# Minibinder mutants against an RNA 2',3'-cyclic phosphodiesterase

The target was an RNA 2',3'-cyclic phosphodiesterase from Streptomycetaceae.

Target sequence: MNDLPEPSTIRVFVALAPPDEAKDELAEALWAATAGYPRLRWNRIEDWHVTLAFLGELPATAVPPLRSALAGLAASHAALHLGLRGGGHFDGRLLWSGIDGDLDGLHRLAADVRDVVGSCGIAFNERPLRPHLTLARARRDDPTSVPEVAAALAGFAGRPWRAERLHLVGSNVGRGPGPIRYRDLEAWRLGAG

Starting binder: MTIKEKLEAIKKHIYDLLNESDKKMLEEMMKIVDDNDDDDDDLDEFQLVVLYELADEYKKVVR

Folding the sequences together gives this model.
């Protein structure tokens, strides 16, 4: 009666997002690359993020206790001072910008996120965090564009920014036609703990 | 080497070395690729990162 059809699972990750000023700075540095490499699959700037933990598909019923635990964790962590730095790639196919700044704090926050996720009974991929911000993907038959853009971006050094919010982000991957879209399920201020 | 070929090589050569979460992720990626026309367009960026990390480990084990 009040029950609308809901997906039984939801695909989620936990992330930080650069503020608009930091995104704009990197976007300006990328302007020539986006014009010169239009066949790359560029992520939308509004979707740029730094993933702390990828949780995959969760039962929708797992989300409320996870939200509670993440809220508590966010309150106990200070905001981080980070920066966007350079360009790199995975396997010549996934273009990214690097993260510098308080990397020890970033790794501690990511580890605590993973501990919270595990305490909620949620399995997650346990591979060590490799801080990065994904910019684009190469098409199947394009082995050179991503390495070329990564090299062109190597000298980029963004101004420091504060990562002030922890985000739980949902993804529509595998959920019908259309482009991949992300939506904030919730965000919490990192506290003055 | 296609995504499908990479996944198959990883499974063939290093599966028993993977922890349970990596095995699960590998199996999920393989199913997605088998159900669709074998393209990395079908995997999200998180799956791709795991794939590329596993591919690096495969290269270290298999020469």
């Amino acid at each position: 009666m009040n029950d609308l059809p809901e997906p039984s699972t939801i695909r989620v990750f936990v992330a930080l997002a650069p503020p608009d000023e930091a995104k704009d700075e990197l976007a300006e540095a990328l302007w020539a690359a986006t014009a010169g490499y239009p066949r790359l699959r560029w992520n939308r700037i509004e979707d740029w993020h730094v993933t702390l933990a990828f949780l995959g598909e969760l039962p929708a019923t797992a989300v409320p206790p996870l939200r509670s635990a993440l809220a508590g964790l966010a309150a106990s962590h200070a905001a981080l001072h980070l920066g966007l730095r350079g360009g790199g790639h995975f396997d010549g196919r996934l273009l990214w910008s690097g993260i510098d700044g308080d990397l020890d704090g970033l790794h501690r926050l990511a580890a605590d996120v993973r501990d919270v996720v595990g305490s909620c009974g949620i399995a997650f991929n346990e591979r060590p965090l490799r801080p990065h911000l994904t910019l684009a993907r190469a098409r199947r038959d394009d082995p050179t564009s991503v390495p070329e853009v990564a090299a062109a971006l190597a000298g980029f050094a963004g101004r420091p920014w504060r990562a002030e919010r922890l985000h739980l982000v949902g993804s529509n991957v595998g959920r019908g036609p259309g482009p991949i879209r992300y939506r904030d399920l919730e965000a919490w201020r990192l506290g003055a703990g | 080497m296609t995504i499908k070929e990479k996944l198959e090589a990883i499974k063939k050569h290093i599966y028993d070395l993977l922890n349970e979460s990596d095995k699960k992720m590998l199996e999920e990626m393989m199913k997605i690729v088998d159900d669709n026309d074998d393209d990395d367009d079908d995997l999200d960026e998180f799956q791709l990162v795991v794939l590329y990390e596993l591919a690096d480990e495969y290269k270290k084990v298999v020469r």

Every structure and outcome here came from computation, and no affinity was measured.

## 1. Asp44Tyr, Tyr52Glu and Glu53Tyr

The binder's loop residue Asp44 paired with target Arg11. In binder helix 3, Tyr52 lay against target Phe90, Asp91 and Arg93, while Glu53 paired with target Arg127 and Arg130.

This mutant was expected to bind less avidly than the starting design. The pose shifted, the salt bridges at 44 and 53 vanished, and Glu52 retained only target Phe90. Any of these losses could have been responsible.

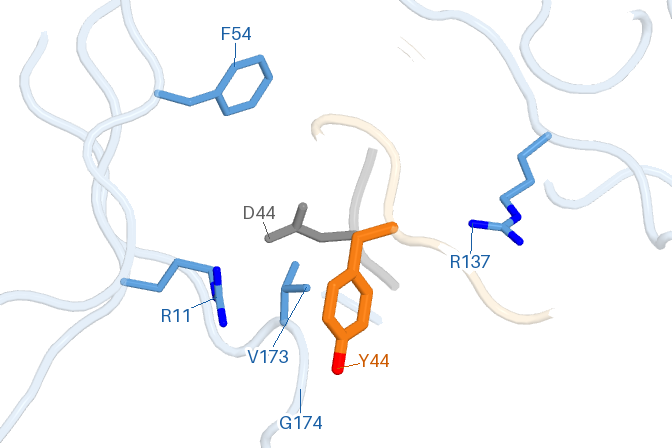
Asp44Tyr near target Arg11, Val173 and Gly174, with the old side chain gray, the new one orange and target residues blue. Here and below, any dashes link polar atoms that lie close in one sampled model; a bond that most other predictions lack is treated as absent in the text.

## 2. Lys6Arg

Lys6, in binder helix 1, formed a salt bridge with target Asp91.

The swap tightened the predicted grip and was carried forward. Arginine made the same bridge, so the contacts did not explain the gain.

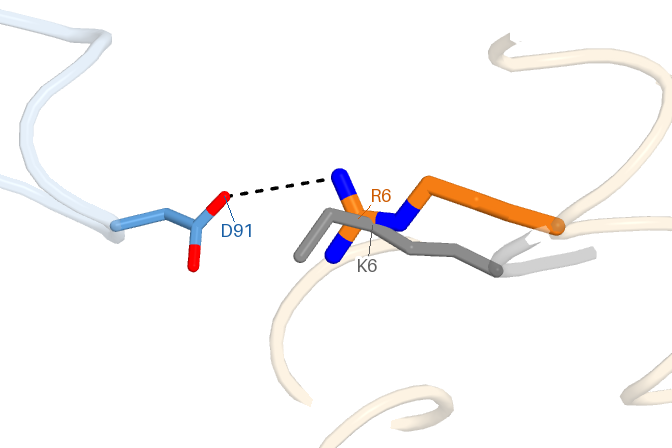
Lys6Arg beside target Asp91.

## 3. Glu45Thr

Glu45, at the start of binder helix 3, hydrogen-bonded to target Asn43 and Thr134.

In the model, threonine left binding about the same, and it was not kept. It gave up those bonds but rested against target Leu94 and Thr134, suggesting that a carboxylate was optional here.

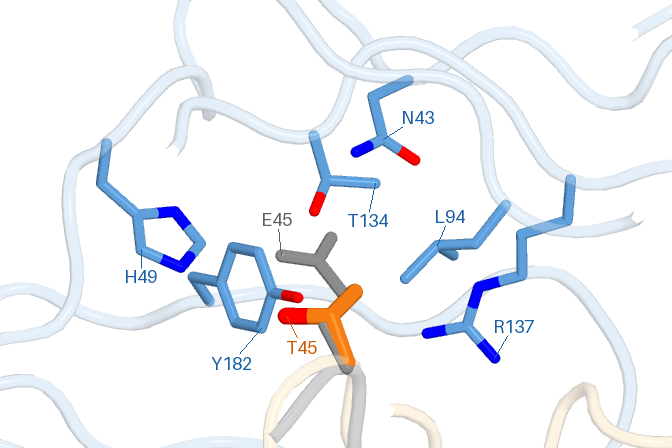
Glu45Thr with target Asn43, Leu94 and Thr134.

## 4. Arg6Ser

This swap shortened the binder's Arg6, the partner of target Asp91.

Afterwards the complex showed essentially unchanged predicted binding, and arginine stayed. Serine made no lasting contact, while binder Asp41 gained a salt bridge to target Arg137. Either that compensated, or the Asp91 bridge mattered little.

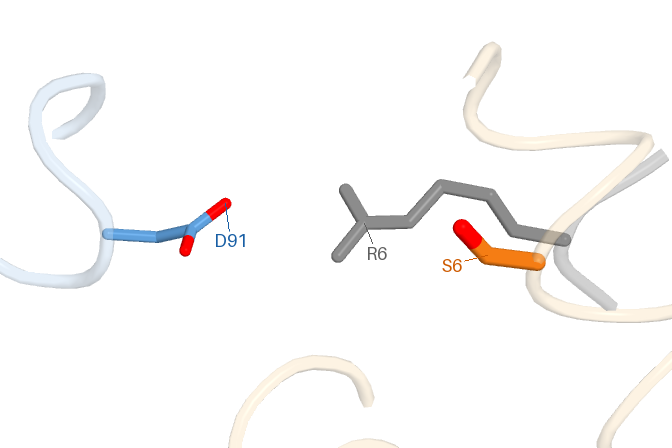
Arg6Ser beside target Asp91.

## 5. Asp40Glu, Glu45Lys and Glu53Asn

The binder's loop residue Asp40 paired with target Arg93, Glu45 bonded to target Asn43 and Thr134, and Glu53 paired with target Arg127 and Arg130.

The mutant was expected to bind far less avidly than the best design so far, and could not be placed reliably. Reversing one negative charge and removing another probably suited this arginine-rich surface poorly, though no swap was tested alone.

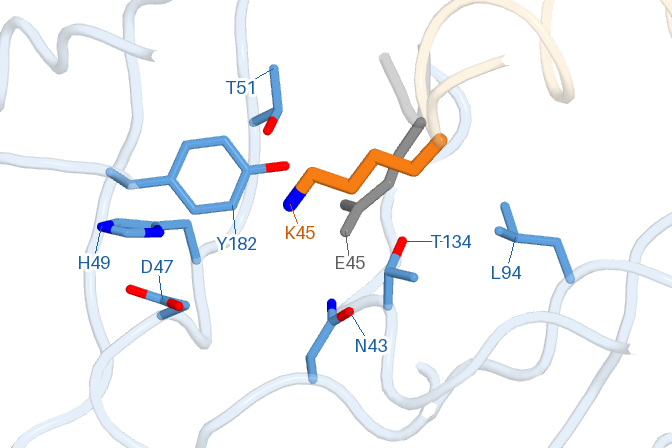
Glu45Lys with target Asn43, His49 and Thr134.

## 6. Gln47Ile

Gln47, in binder helix 3, just grazed target Arg11.

Isoleucine loosened the modelled grip and was dropped. It did pack against target Phe54, but a branched, nonpolar side chain may have been a poor neighbour for the charged Arg11.

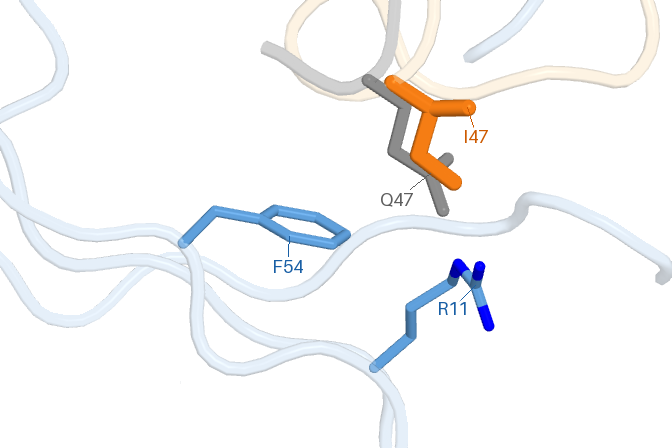
Gln47Ile with target Arg11 and Phe54.

## 7. Ser21Ile, Asp22Asn and Val49Glu

In binder helix 2, Ser21 bonded to the backbone of target Glu126, and Asp22 paired with target Arg127. Val49, in helix 3, leaned on target Phe90.

According to the model, the combination decreased binding. Ile21 lay along target residues 123–125, Asn22 bonded to target Asn125, and Glu49 reached target Arg127 and His132. These contacts may not have repaid the lost helix 2 bonds or the cost of a charge beside Phe90.

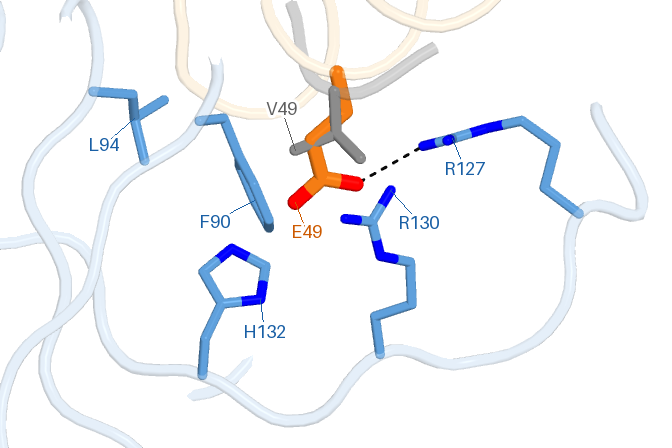
Val49Glu with target Phe90, Arg127 and His132.

## 8. Asp40Trp

Here the binder's Asp40, salt-bridged to target Arg93, was replaced on its own.

The complex showed about the same predicted binding, and aspartate was retained. Tryptophan spread over target Arg41 and residues 137–139, perhaps trading charge pairing for packing of similar worth.

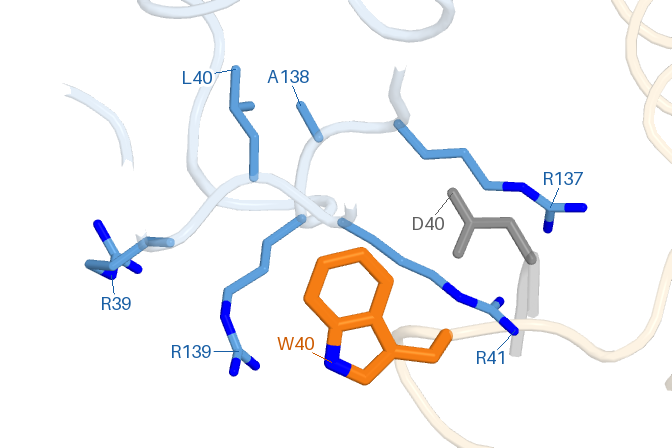
Asp40Trp near target Arg41, Arg137 and Arg139, with the old binder laid onto the new pose.

## 9. Asp44Leu

In the best design so far, the binder's Asp44 only brushed target Arg11, Phe54, Arg137 and Val173.

The leucine mutant was expected to bind less avidly, and was discarded. Leucine packed widely, touching target Arg11, Phe13, Phe54, Ile180 and Tyr182 among others. As with tyrosine earlier, losing the negative charge near Arg11 may have outweighed the packing.

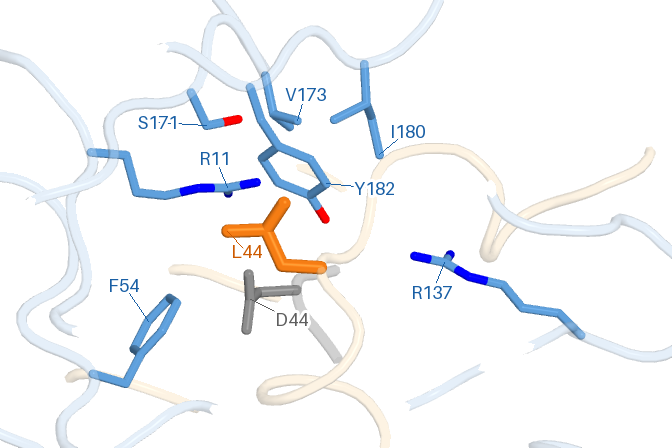
Asp44Leu with target Arg11, Phe54, Ile180 and Tyr182.

## 10. Phe46Asp

Phe46, in binder helix 3, rested against target Phe54.

Aspartate tightened the predicted grip and joined Arg6 in the best design so far. It stayed against Phe54 and added a hydrogen bond to target Thr51, so this site apparently preferred a polar acceptor to a ring. Elsewhere, binder Tyr52 bonded to target Arg93 and binder Glu28 reached target Glu57, which may also have helped.

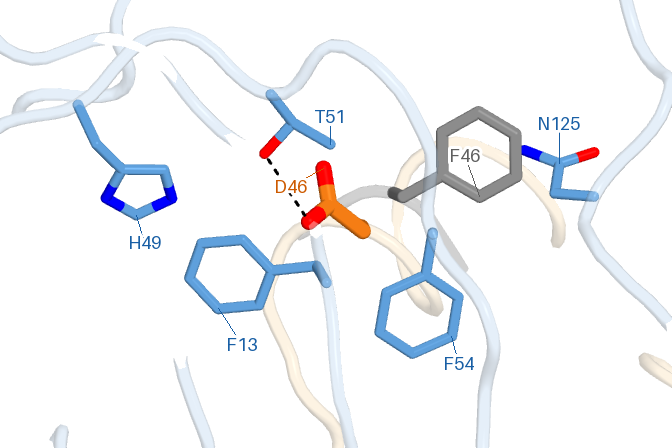
Phe46Asp with target His49, Thr51 and Phe54.

## 11. Asp38Asn

The binder's loop residue Asp38 made only glancing contact with target Arg140.

The model showed binding little affected, and the swap was not kept. Asparagine found no stable partner, and binder Asp40 lost its links to target Arg41, Arg93 and Arg137. This stretch of loop seemed to contribute little.

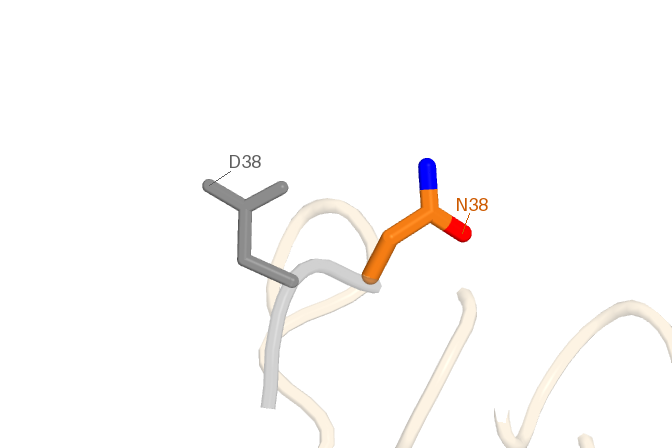
Asp38Asn, with the old binder laid onto the new pose and no target residue close enough to draw.

## 12. Glu45Tyr, Asp46Glu and Glu57Ile

Along binder helix 3, Glu45 now bonded to target Asn43 and Tyr182, Asp46 bonded to target Thr51, and Glu57 paired with target Arg127.

Following these swaps, predicted binding was roughly unchanged, and none was adopted. Tyr45 packed against target Asn43, Leu94, Thr134 and Arg137, Glu46 bonded to target His49 as well as Thr51, and Ile57 scarcely reached Arg127. Gains and losses may have cancelled.

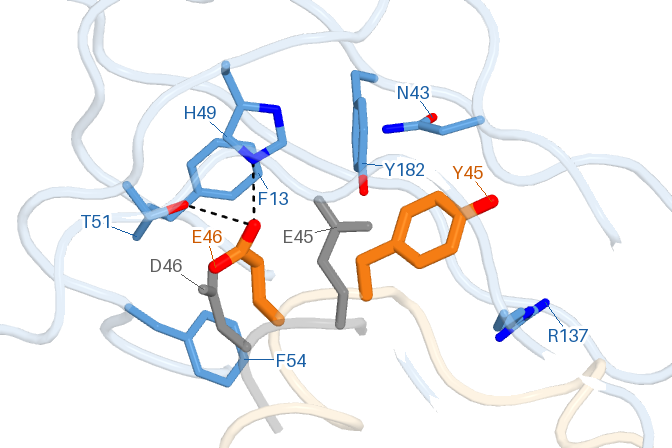
Glu45Tyr and Asp46Glu with target Asn43, His49, Thr51 and Arg137.

## 13. Asp41His, Glu45Arg and Glu57Arg

The binder's loop residue Asp41 paired with target Arg41, Glu45 bonded to target Asn43 and Tyr182, and Glu57 paired with target Arg127.

This mutant was expected to bind far less avidly than the best design so far, and had no trustworthy pose. Repulsion from the target's arginines was a likely cause. It echoed the Lys45 mutant, although neither isolated position 45.

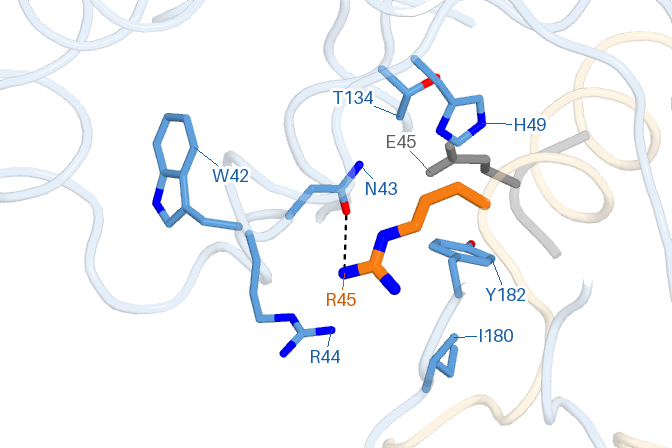
Glu45Arg with target Asn43, Arg44 and Tyr182.

## 14. Asp41Glu, Leu43Asn and Leu54Phe

In the binder's loop, Asp41 paired with target Arg41, and Leu43 made a backbone hydrogen bond with target Arg137. Leu54, in helix 3, hardly touched target Arg127.

These swaps greatly loosened the predicted grip, leaving the pose uncertain. Net charge was unchanged, and the contacts offered no clear explanation. Replacing the leucines might have disturbed the binder's own packing.

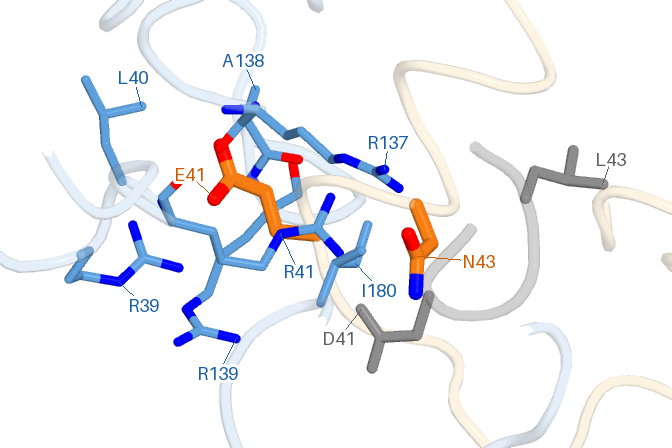
Asp41Glu and Leu43Asn near target Arg41 and Arg137, with the mutant laid onto the earlier design's pose.

## 15. Glu20Asp, Glu45Asp and Gln47His

Glu20, in binder helix 2, had no steady partner. Binder Glu45 bonded to target Asn43 and Tyr182, and Gln47 now bonded to target Arg11 and lay against target Phe54.

According to the model, the swaps increased binding, and all were kept. Asp20 still had no partner, Asp45 held Asn43 and gained a salt bridge to target Arg137, and His47 packed against Arg11 and Phe54. Binder Asp44 also paired with Arg11 again. The added charge pairing plausibly helped, but no single swap could be credited.

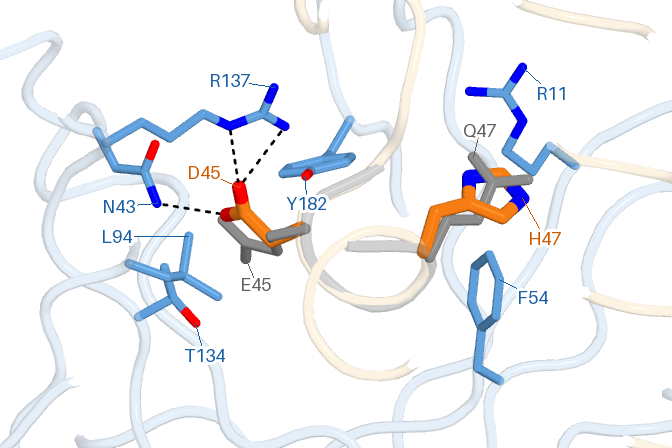
Glu45Asp and Gln47His with target Arg11, Asn43, Phe54 and Arg137.

## What the target wanted

The best design overall carried Lys6Arg, Glu20Asp, Glu45Asp, Phe46Asp and Gln47His. It had a confidently modelled interface and was predicted to bind far better than the starting design.

Final binder: MTIKERLEAIKKHIYDLLNDSDKKMLEEMMKIVDDNDDDDDDLDDDHLVVLYELADEYKKVVR

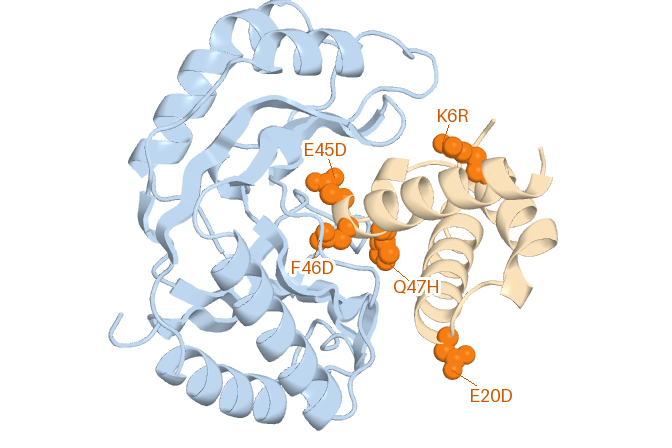
The final complex, with the target pale blue, the binder pale orange and side chains that differ from the start as orange spheres.

The predictions favored an acidic binder face, centred on helix 3 and the loop before it. The clearest single-swap evidence was for Asp44 near target Arg11 and a carboxylate at 46 bonding to target Thr51. Position 45 accepted threonine, though the best design used aspartate to reach target Arg137, and 47 appeared to suit glutamine or histidine.

Other contacts were retained without being tested singly. Binder Asp22, Glu53 and Glu57 surrounded target Arg127, and binder Asp41 met target Arg41. Binder Met25, Leu48, Val49 and Tyr52 supplied packing against target Phe54, Phe90 and Leu94. Positions 6, 38 and 40 tolerated change.

The predictions argued against hydrophobic replacements at 44 and 47, even when they added packing. With less certainty, they also disfavored positive charge at 45, stripping acids from the arginine-facing surface, and changing Asp41, Leu43 and Leu54 together.